# Substitutions in an antibody Fv against a Pseudomonadaceae adenylate cyclase

The target is adenylate cyclase from Pseudomonadaceae, possibly a single domain of it.

Target sequence: MQNAVEIQLQLPKPVAEALLTSLREELRQGLQLHWYDDRYRTVPAGLRSGRILTDYPALAGHKRTIGALQAALTAAQ

Starting Fv, with the heavy chain (HC) and light chain (LC) each numbered sequentially: VH: QVQLVQSGAEVKKPGASVKVSCKAFGYNFFAHYIHWVRQAPGQGLEWVGWISPLDGETNYAQKFQGRVTMTRDTSISTAYMELSRLRSDDTAVYYCARFDLRRLYFGIWGQGTMVTVSS VL: DIQMTQSPSSVSASVGDRVTIACRASESVRFHVNWYQQRPGKAPQLLIYAADKLHSGVPSRFSGSGSGTDFTLTINSLQPEDFATYYCQQLYDTPLTFGGGTKLEIK

All structures and binding outcomes here are computed predictions, and none has been measured in an experiment.

## Mutant 1: LC valine 29 to isoleucine

Carrying LC valine 29 to isoleucine, the Fv is predicted to bind about as well as the starting design. Neither side chain makes a steady target contact from this CDR-L1 position, so the extra methyl group appears to add nothing to the interface. The starting sequence remains the working design.

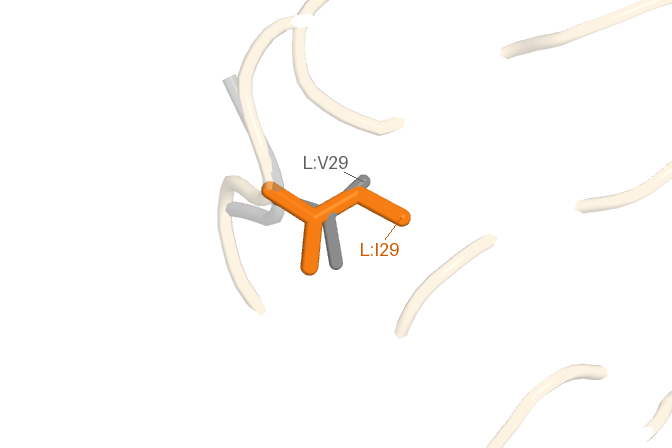
LC valine 29 to isoleucine, with the old side chain gray and the new one orange; target residues, blue in close-ups, are too distant to be drawn here. Throughout, dashed lines are the polar contacts of just the one model drawn; the text follows the consensus of the predictions, so the two can differ.

## Mutant 2: HC leucine 54 to alanine

Applied to the working design, HC leucine 54 to alanine favors predicted binding. In CDR-H2, Leu54 rests against target Ala60. With alanine the pose shifts, and the small side chain lies against target Lys63 and Arg64.

HC Phe30 now meets target Arg64, HC Trp50 hydrogen-bonds to the backbone of target Gly46, and HC Arg102 moves its packing from target Arg51 to Thr54. HC Asp55 loses contact with target Arg64, as does LC His32 with target Pro44. Removing bulk plausibly lets the loop settle more comfortably against the target helix. The substitution is carried forward.

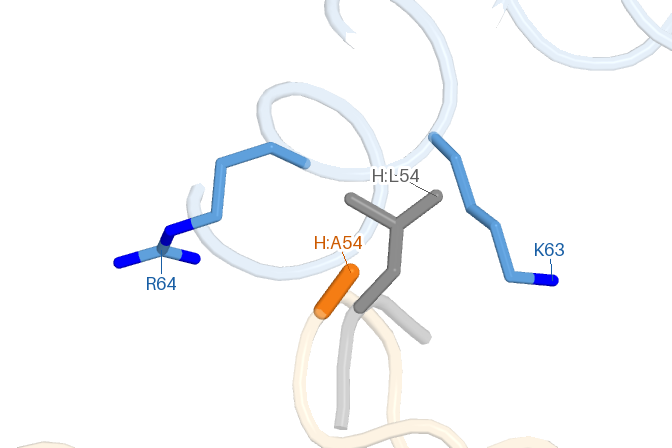
HC leucine 54 to alanine beside target Lys63 and Arg64, with the old binder laid onto the new pose.

## Mutant 3: HC aspartate 55 to tyrosine

In silico, the affinity of the HC aspartate 55 to tyrosine mutant declines sharply relative to the working design. HC Asp55, in CDR-H2, lies along target Lys63 and forms a salt bridge with it. Tyrosine is neutral and much larger, and the mutant cannot be placed reliably on the target. Lost charge pairing, added bulk or both may be responsible. Aspartate stays.

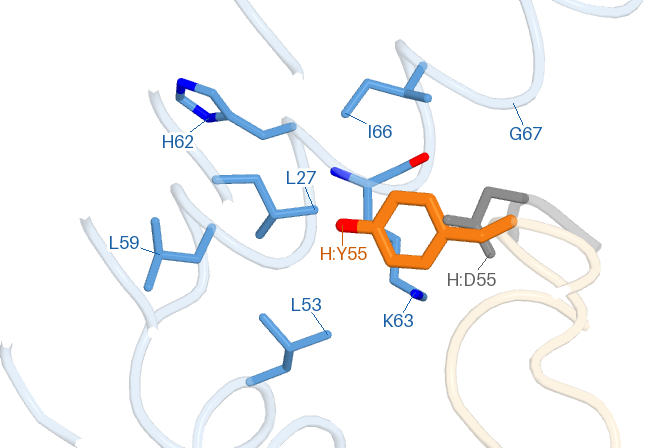
HC aspartate 55 to tyrosine, laid onto the earlier pose, near target residues including His62, Lys63 and Ile66.

## Mutant 4: LC tyrosine 92 to glutamate

Put simply, LC tyrosine 92 to glutamate is expected to make the Fv stick to the target more tightly. Both side chains only graze target Pro44 from CDR-L3, so their own contacts do not explain the gain.

Elsewhere, HC Leu101 gains contact with target Thr54, HC Leu104 reaches target Leu47, and LC Arg30 hydrogen-bonds to the backbone of target Thr42. The bond from HC Trp50 to target Gly46 disappears. The benefit may be indirect, arising from how the neighboring loops sit. LC Glu92 joins HC Ala54 in the working design.

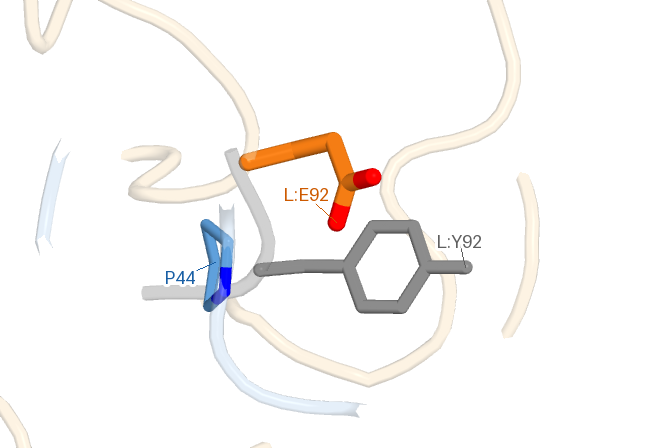
LC tyrosine 92 to glutamate beside target Pro44.

## Mutant 5: HC serine 52 to asparagine

Carrying HC serine 52 to asparagine, the Fv is impaired in predicted binding relative to the working design. Either residue makes only marginal contact with target Lys63 from CDR-H2. However, HC Phe30 parts from target Arg64, HC Tyr33 from target Gly50, and HC Ala54 from target Lys63. The larger amide may nudge its neighbors out of place while offering nothing in return. Serine is kept.

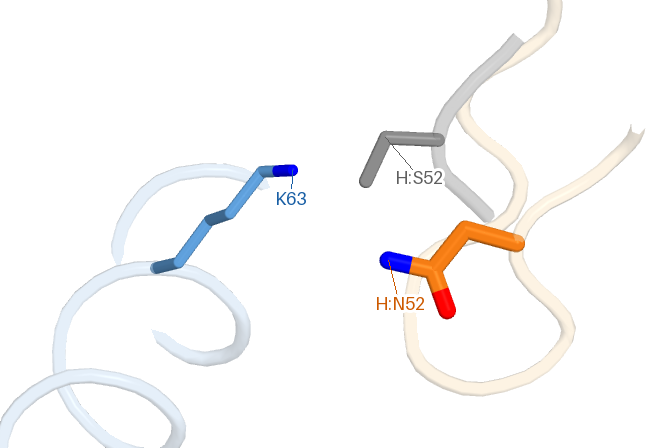
HC serine 52 to asparagine beside target Lys63.

## Mutant 6: LC arginine 30 to tyrosine

Applied to the working design, LC arginine 30 to tyrosine strongly disfavors modelled binding. LC Arg30 reaches from CDR-L1 to hydrogen-bond with the backbone of target Thr42, whereas the mutant has no dependable binding pose. A rigid phenol probably cannot reach into this target loop as the long, flexible arginine does. The substitution is dropped.

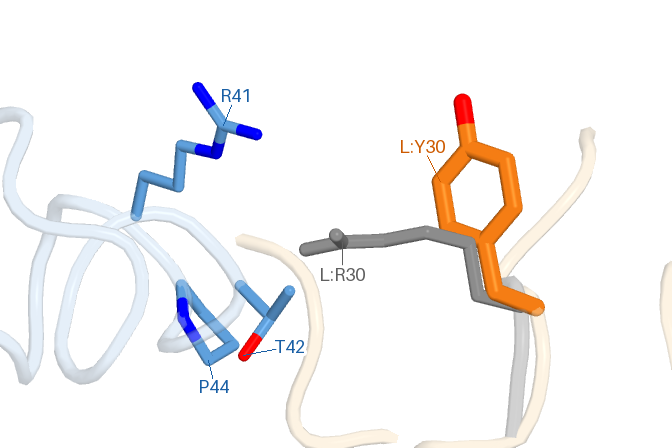
LC arginine 30 to tyrosine, laid onto the earlier pose, with target Arg41, Thr42 and Pro44.

## Mutant 7: HC arginine 102 to tyrosine

In silico, affinity with HC arginine 102 to tyrosine falls far below that of the working design. This CDR-H3 arginine forms a salt bridge with target Asp55, and both touches and hydrogen-bonds to target Thr54. It also sits near the like charge of target Arg51. Tyrosine would relieve that repulsion, yet no convincing complex emerges, which suggests that the favorable interactions outweigh it. Arginine stays.

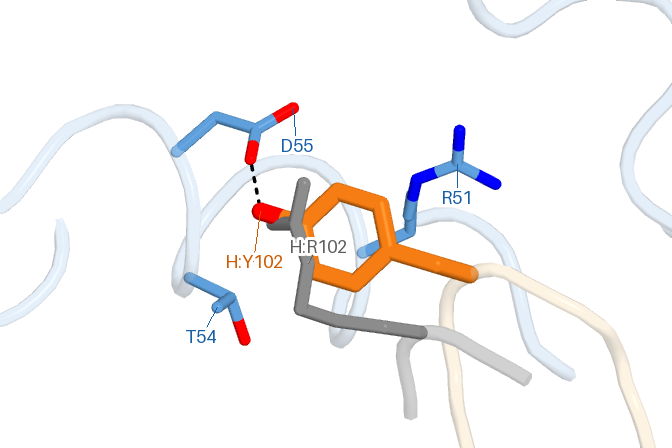
HC arginine 102 to tyrosine with target Arg51, Thr54 and Asp55.

## Mutant 8: HC aspartate 55 to tryptophan

Put simply, HC aspartate 55 to tryptophan is predicted to make the Fv hold the target far less tightly. The carboxylate that pairs with target Lys63 gives way to a large, uncharged indole, and the Fv's placement becomes uncertain. Extra hydrophobic surface apparently cannot replace the salt bridge, and it may also crowd the helix. The working design is unchanged.

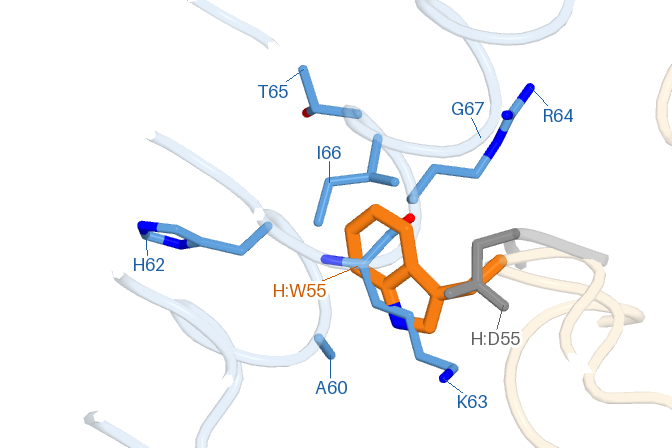
HC aspartate 55 to tryptophan, laid onto the earlier pose, near target residues including Lys63, Arg64 and Gly67.

## Mutant 9: HC phenylalanine 30 to tyrosine

Carrying HC phenylalanine 30 to tyrosine, the Fv has weaker computed binding than the working design. In CDR-H1, Phe30 lies against target Met1 and Arg64. Tyrosine keeps the arginine contact but loses the methionine, perhaps because its hydroxyl suits that nonpolar neighbor poorly. HC framework Arg72 is no longer close to the like charge of target Arg64, but any relief seems insufficient. Phenylalanine is retained.

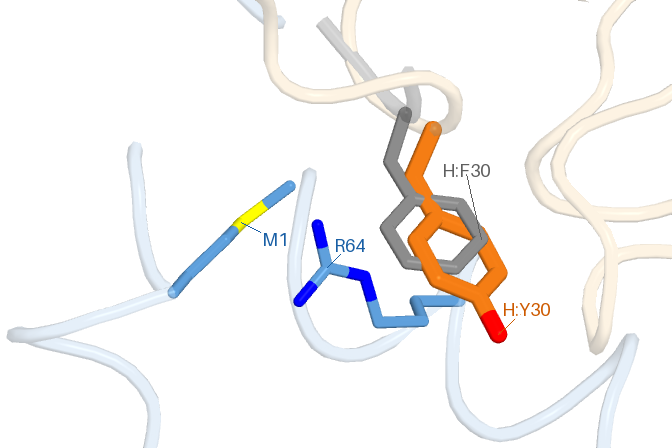
HC phenylalanine 30 to tyrosine with target Met1 and Arg64.

## Mutant 10: HC leucine 104 to valine

Applied to the working design, HC leucine 104 to valine heavily disfavors predicted binding. From CDR-H3, Leu104 nestles against target Val43 and Leu47, a hydrophobic patch on a loop. The mutant gives no trustworthy pose. Valine is also nonpolar, but it is shorter and branches nearer the backbone, so it probably cannot span the patch. Leucine stays.

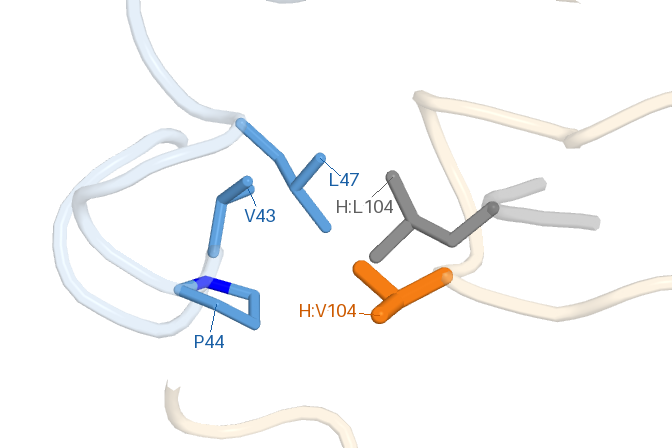
HC leucine 104 to valine with target Val43, Pro44 and Leu47.

## Mutant 11: HC aspartate 55 to arginine

In silico, the HC aspartate 55 to arginine mutant's affinity drops steeply relative to the working design. A long, positive side chain replaces the salt-bridge partner of target Lys63, and no reliable complex is obtained. Repulsion may contribute, but neutral tyrosine and tryptophan also fare very badly. The likely common cause is the loss of a compact acid, and aspartate is kept.

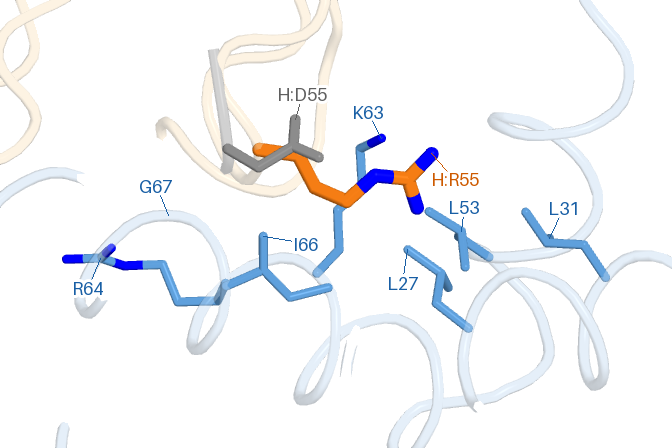
HC aspartate 55 to arginine, laid onto the earlier pose, near target residues including Leu53, Lys63 and Arg64.

## Mutant 12: HC phenylalanine 30 to histidine

Put simply, HC phenylalanine 30 to histidine loosens the Fv's predicted grip on the target. Histidine still touches target Arg64 but gives up target Met1. HC Arg72 is again farther from target Arg64, and HC Leu104 loses contact with target Leu47. A smaller, more polar ring seems a poorer partner for methionine. The substitution is set aside.

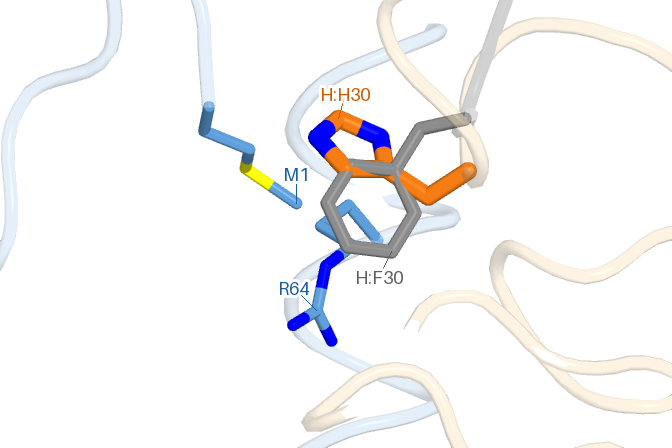
HC phenylalanine 30 to histidine with target Met1 and Arg64.

## Mutant 13: LC arginine 30 to leucine

Carrying LC arginine 30 to leucine, the Fv is severely impaired in modelled binding compared with the working design. Leucine's side chain has neither a charge nor a hydrogen-bond donor, so it cannot reproduce the bond to the backbone of target Thr42. The pose becomes uncertain, consistent with arginine serving as a polar anchor. Arginine remains.

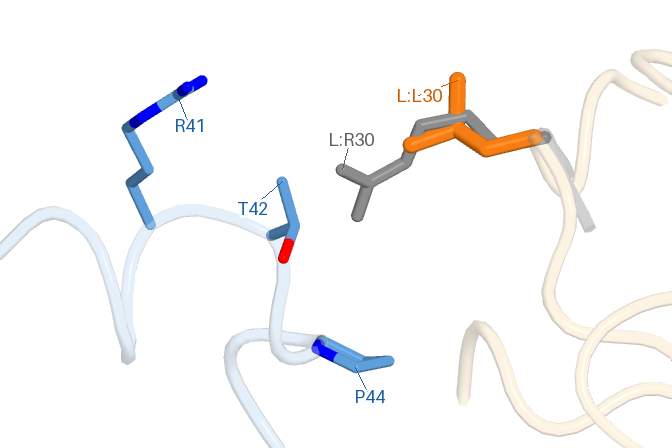
LC arginine 30 to leucine with target Arg41, Thr42 and Pro44.

## Mutant 14: LC aspartate 52 to serine

Applied to the working design, LC aspartate 52 to serine is predicted to be roughly binding-neutral. This CDR-L2 position has no lasting target contact before or after the change. Unlike HC Asp55, this acid has no partner on the target, which probably explains why its removal matters little. The substitution is not carried forward.

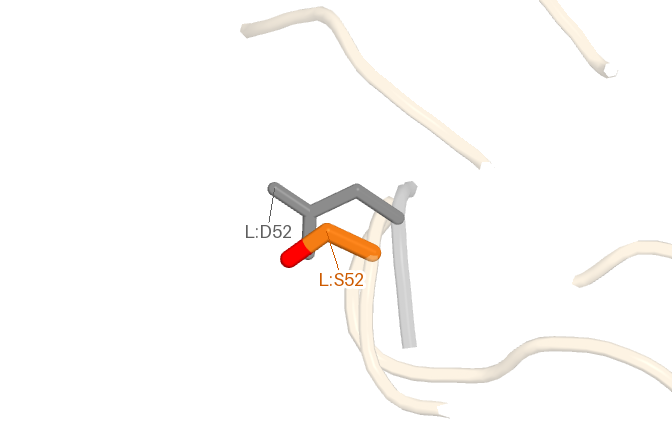
LC aspartate 52 to serine, with no target residue near enough to be drawn.

## Mutant 15: LC arginine 30 to tryptophan

In silico, affinity with LC arginine 30 to tryptophan declines greatly relative to the working design. The mutant has no well-defined position on the target. Indole can donate a hydrogen bond, but its bulk and rigidity may keep it from the backbone of target Thr42. Like tyrosine and leucine, it lacks arginine's positive charge and flexible reach. Arginine is again retained.

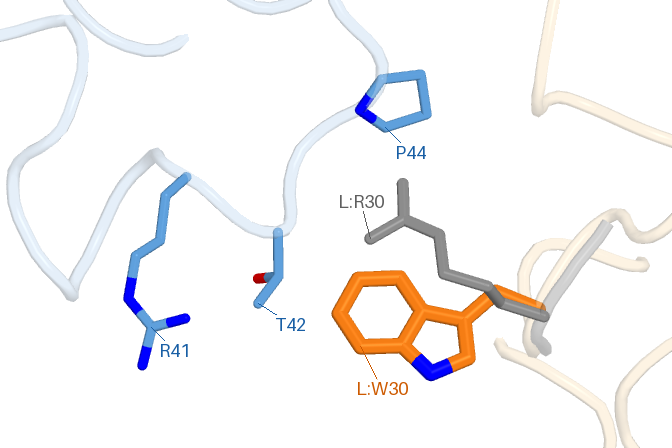
LC arginine 30 to tryptophan with target Arg41, Thr42 and Pro44.

## Mutant 16: HC phenylalanine 30 to isoleucine

Put simply, HC phenylalanine 30 to isoleucine is expected to make the Fv stick less tightly. Contact with target Arg64 survives and contact with target Met1 is lost, just as with tyrosine and histidine. Since isoleucine is nonpolar, added polarity cannot explain all these results, and the size and flat shape of the phenyl ring probably matter too. Phenylalanine stays.

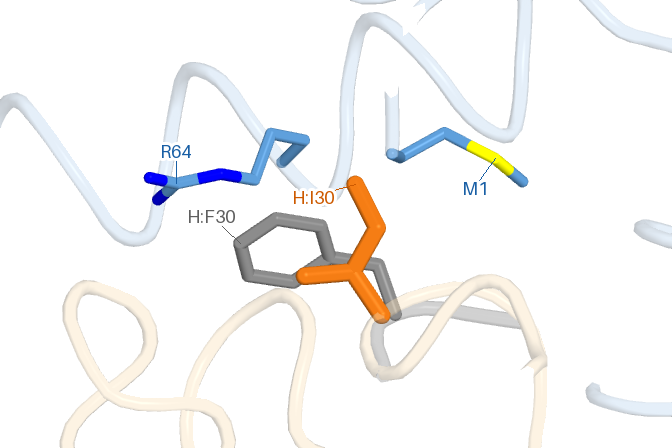
HC phenylalanine 30 to isoleucine with target Met1 and Arg64.

## Mutant 17: HC leucine 101 to histidine

Carrying HC leucine 101 to histidine, the Fv is greatly improved in predicted binding over the working design. In CDR-H3, Leu101 touches target Gly50 and Thr54, while histidine keeps only the glycine contact.

Next door, the backbone of HC Arg102 gains a hydrogen bond to target Arg51, and LC Arg30 moves its hydrogen bond from the backbone of target Thr42 to that of Arg41. HC Tyr33 leaves target Gly50. HC Arg102 also loses its earlier hydrogen bond to target Thr54, although it bonds to that residue's backbone in the resulting complex.

The flat imidazole may fit well where glycine leaves the helix surface open, letting nearby polar groups realign. The contacts alone do not account for so large a gain. The substitution is carried forward.

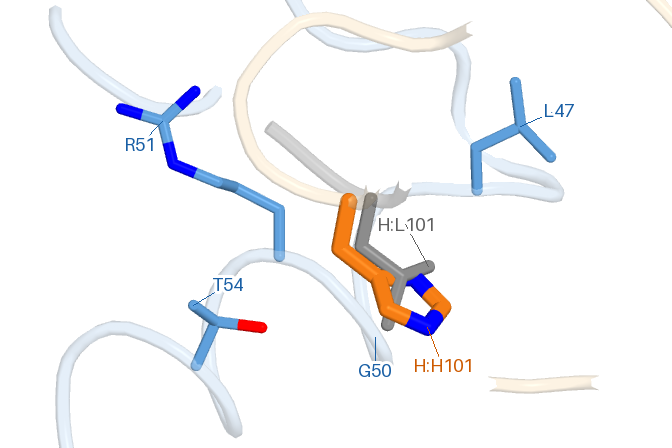
HC leucine 101 to histidine with target Leu47, Gly50, Arg51 and Thr54.

## The resulting design

The best design overall combines HC leucine 54 to alanine, LC tyrosine 92 to glutamate and HC leucine 101 to histidine. Its predicted binding is far better than that of the start, and its interface is modelled with confidence.

Final sequence: VH: QVQLVQSGAEVKKPGASVKVSCKAFGYNFFAHYIHWVRQAPGQGLEWVGWISPADGETNYAQKFQGRVTMTRDTSISTAYMELSRLRSDDTAVYYCARFDHRRLYFGIWGQGTMVTVSS VL: DIQMTQSPSSVSASVGDRVTIACRASESVRFHVNWYQQRPGKAPQLLIYAADKLHSGVPSRFSGSGSGTDFTLTINSLQPEDFATYYCQQLEDTPLTFGGGTKLEIK

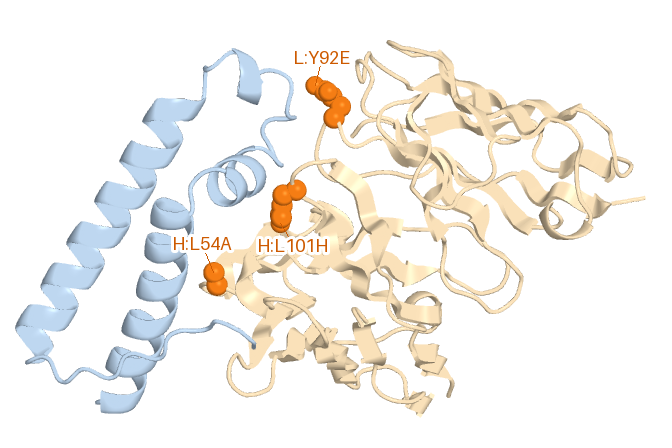
The whole final complex, with the target pale blue, the binder pale orange and the side chains that differ from the start as orange spheres.

## What the target wants from a binder

Along the helix bearing target Lys63 and Arg64, the predictions favor compact CDR-H2 side chains: alanine at HC 54, serine at HC 52 and, above all, aspartate at HC 55 to pair with the lysine. HC Glu57 also forms a salt bridge there, though no mutant tests it. Phenylalanine is preferred at HC 30, where it alone among the residues tried reaches both target Met1 and Arg64.

From target Gly50 to Asp55, the predictions favor histidine at HC 101 over the glycine and arginine at HC 102 opposite the acid. The target loop from Arg41 to Leu47 is best served by leucine at HC 104 for its hydrophobic side chains and arginine at LC 30 for its backbone. Glutamate is preferred to tyrosine at LC 92, apparently for indirect reasons.

The predictions argue against adding bulk at the tested CDR-H2 positions, replacing the charged anchors HC Asp55, HC Arg102 and LC Arg30, or shortening HC Leu104. Even conservative substitutions can cost predicted affinity where a side chain meets the target, while those tried away from it, at LC 29 and LC 52, make little difference.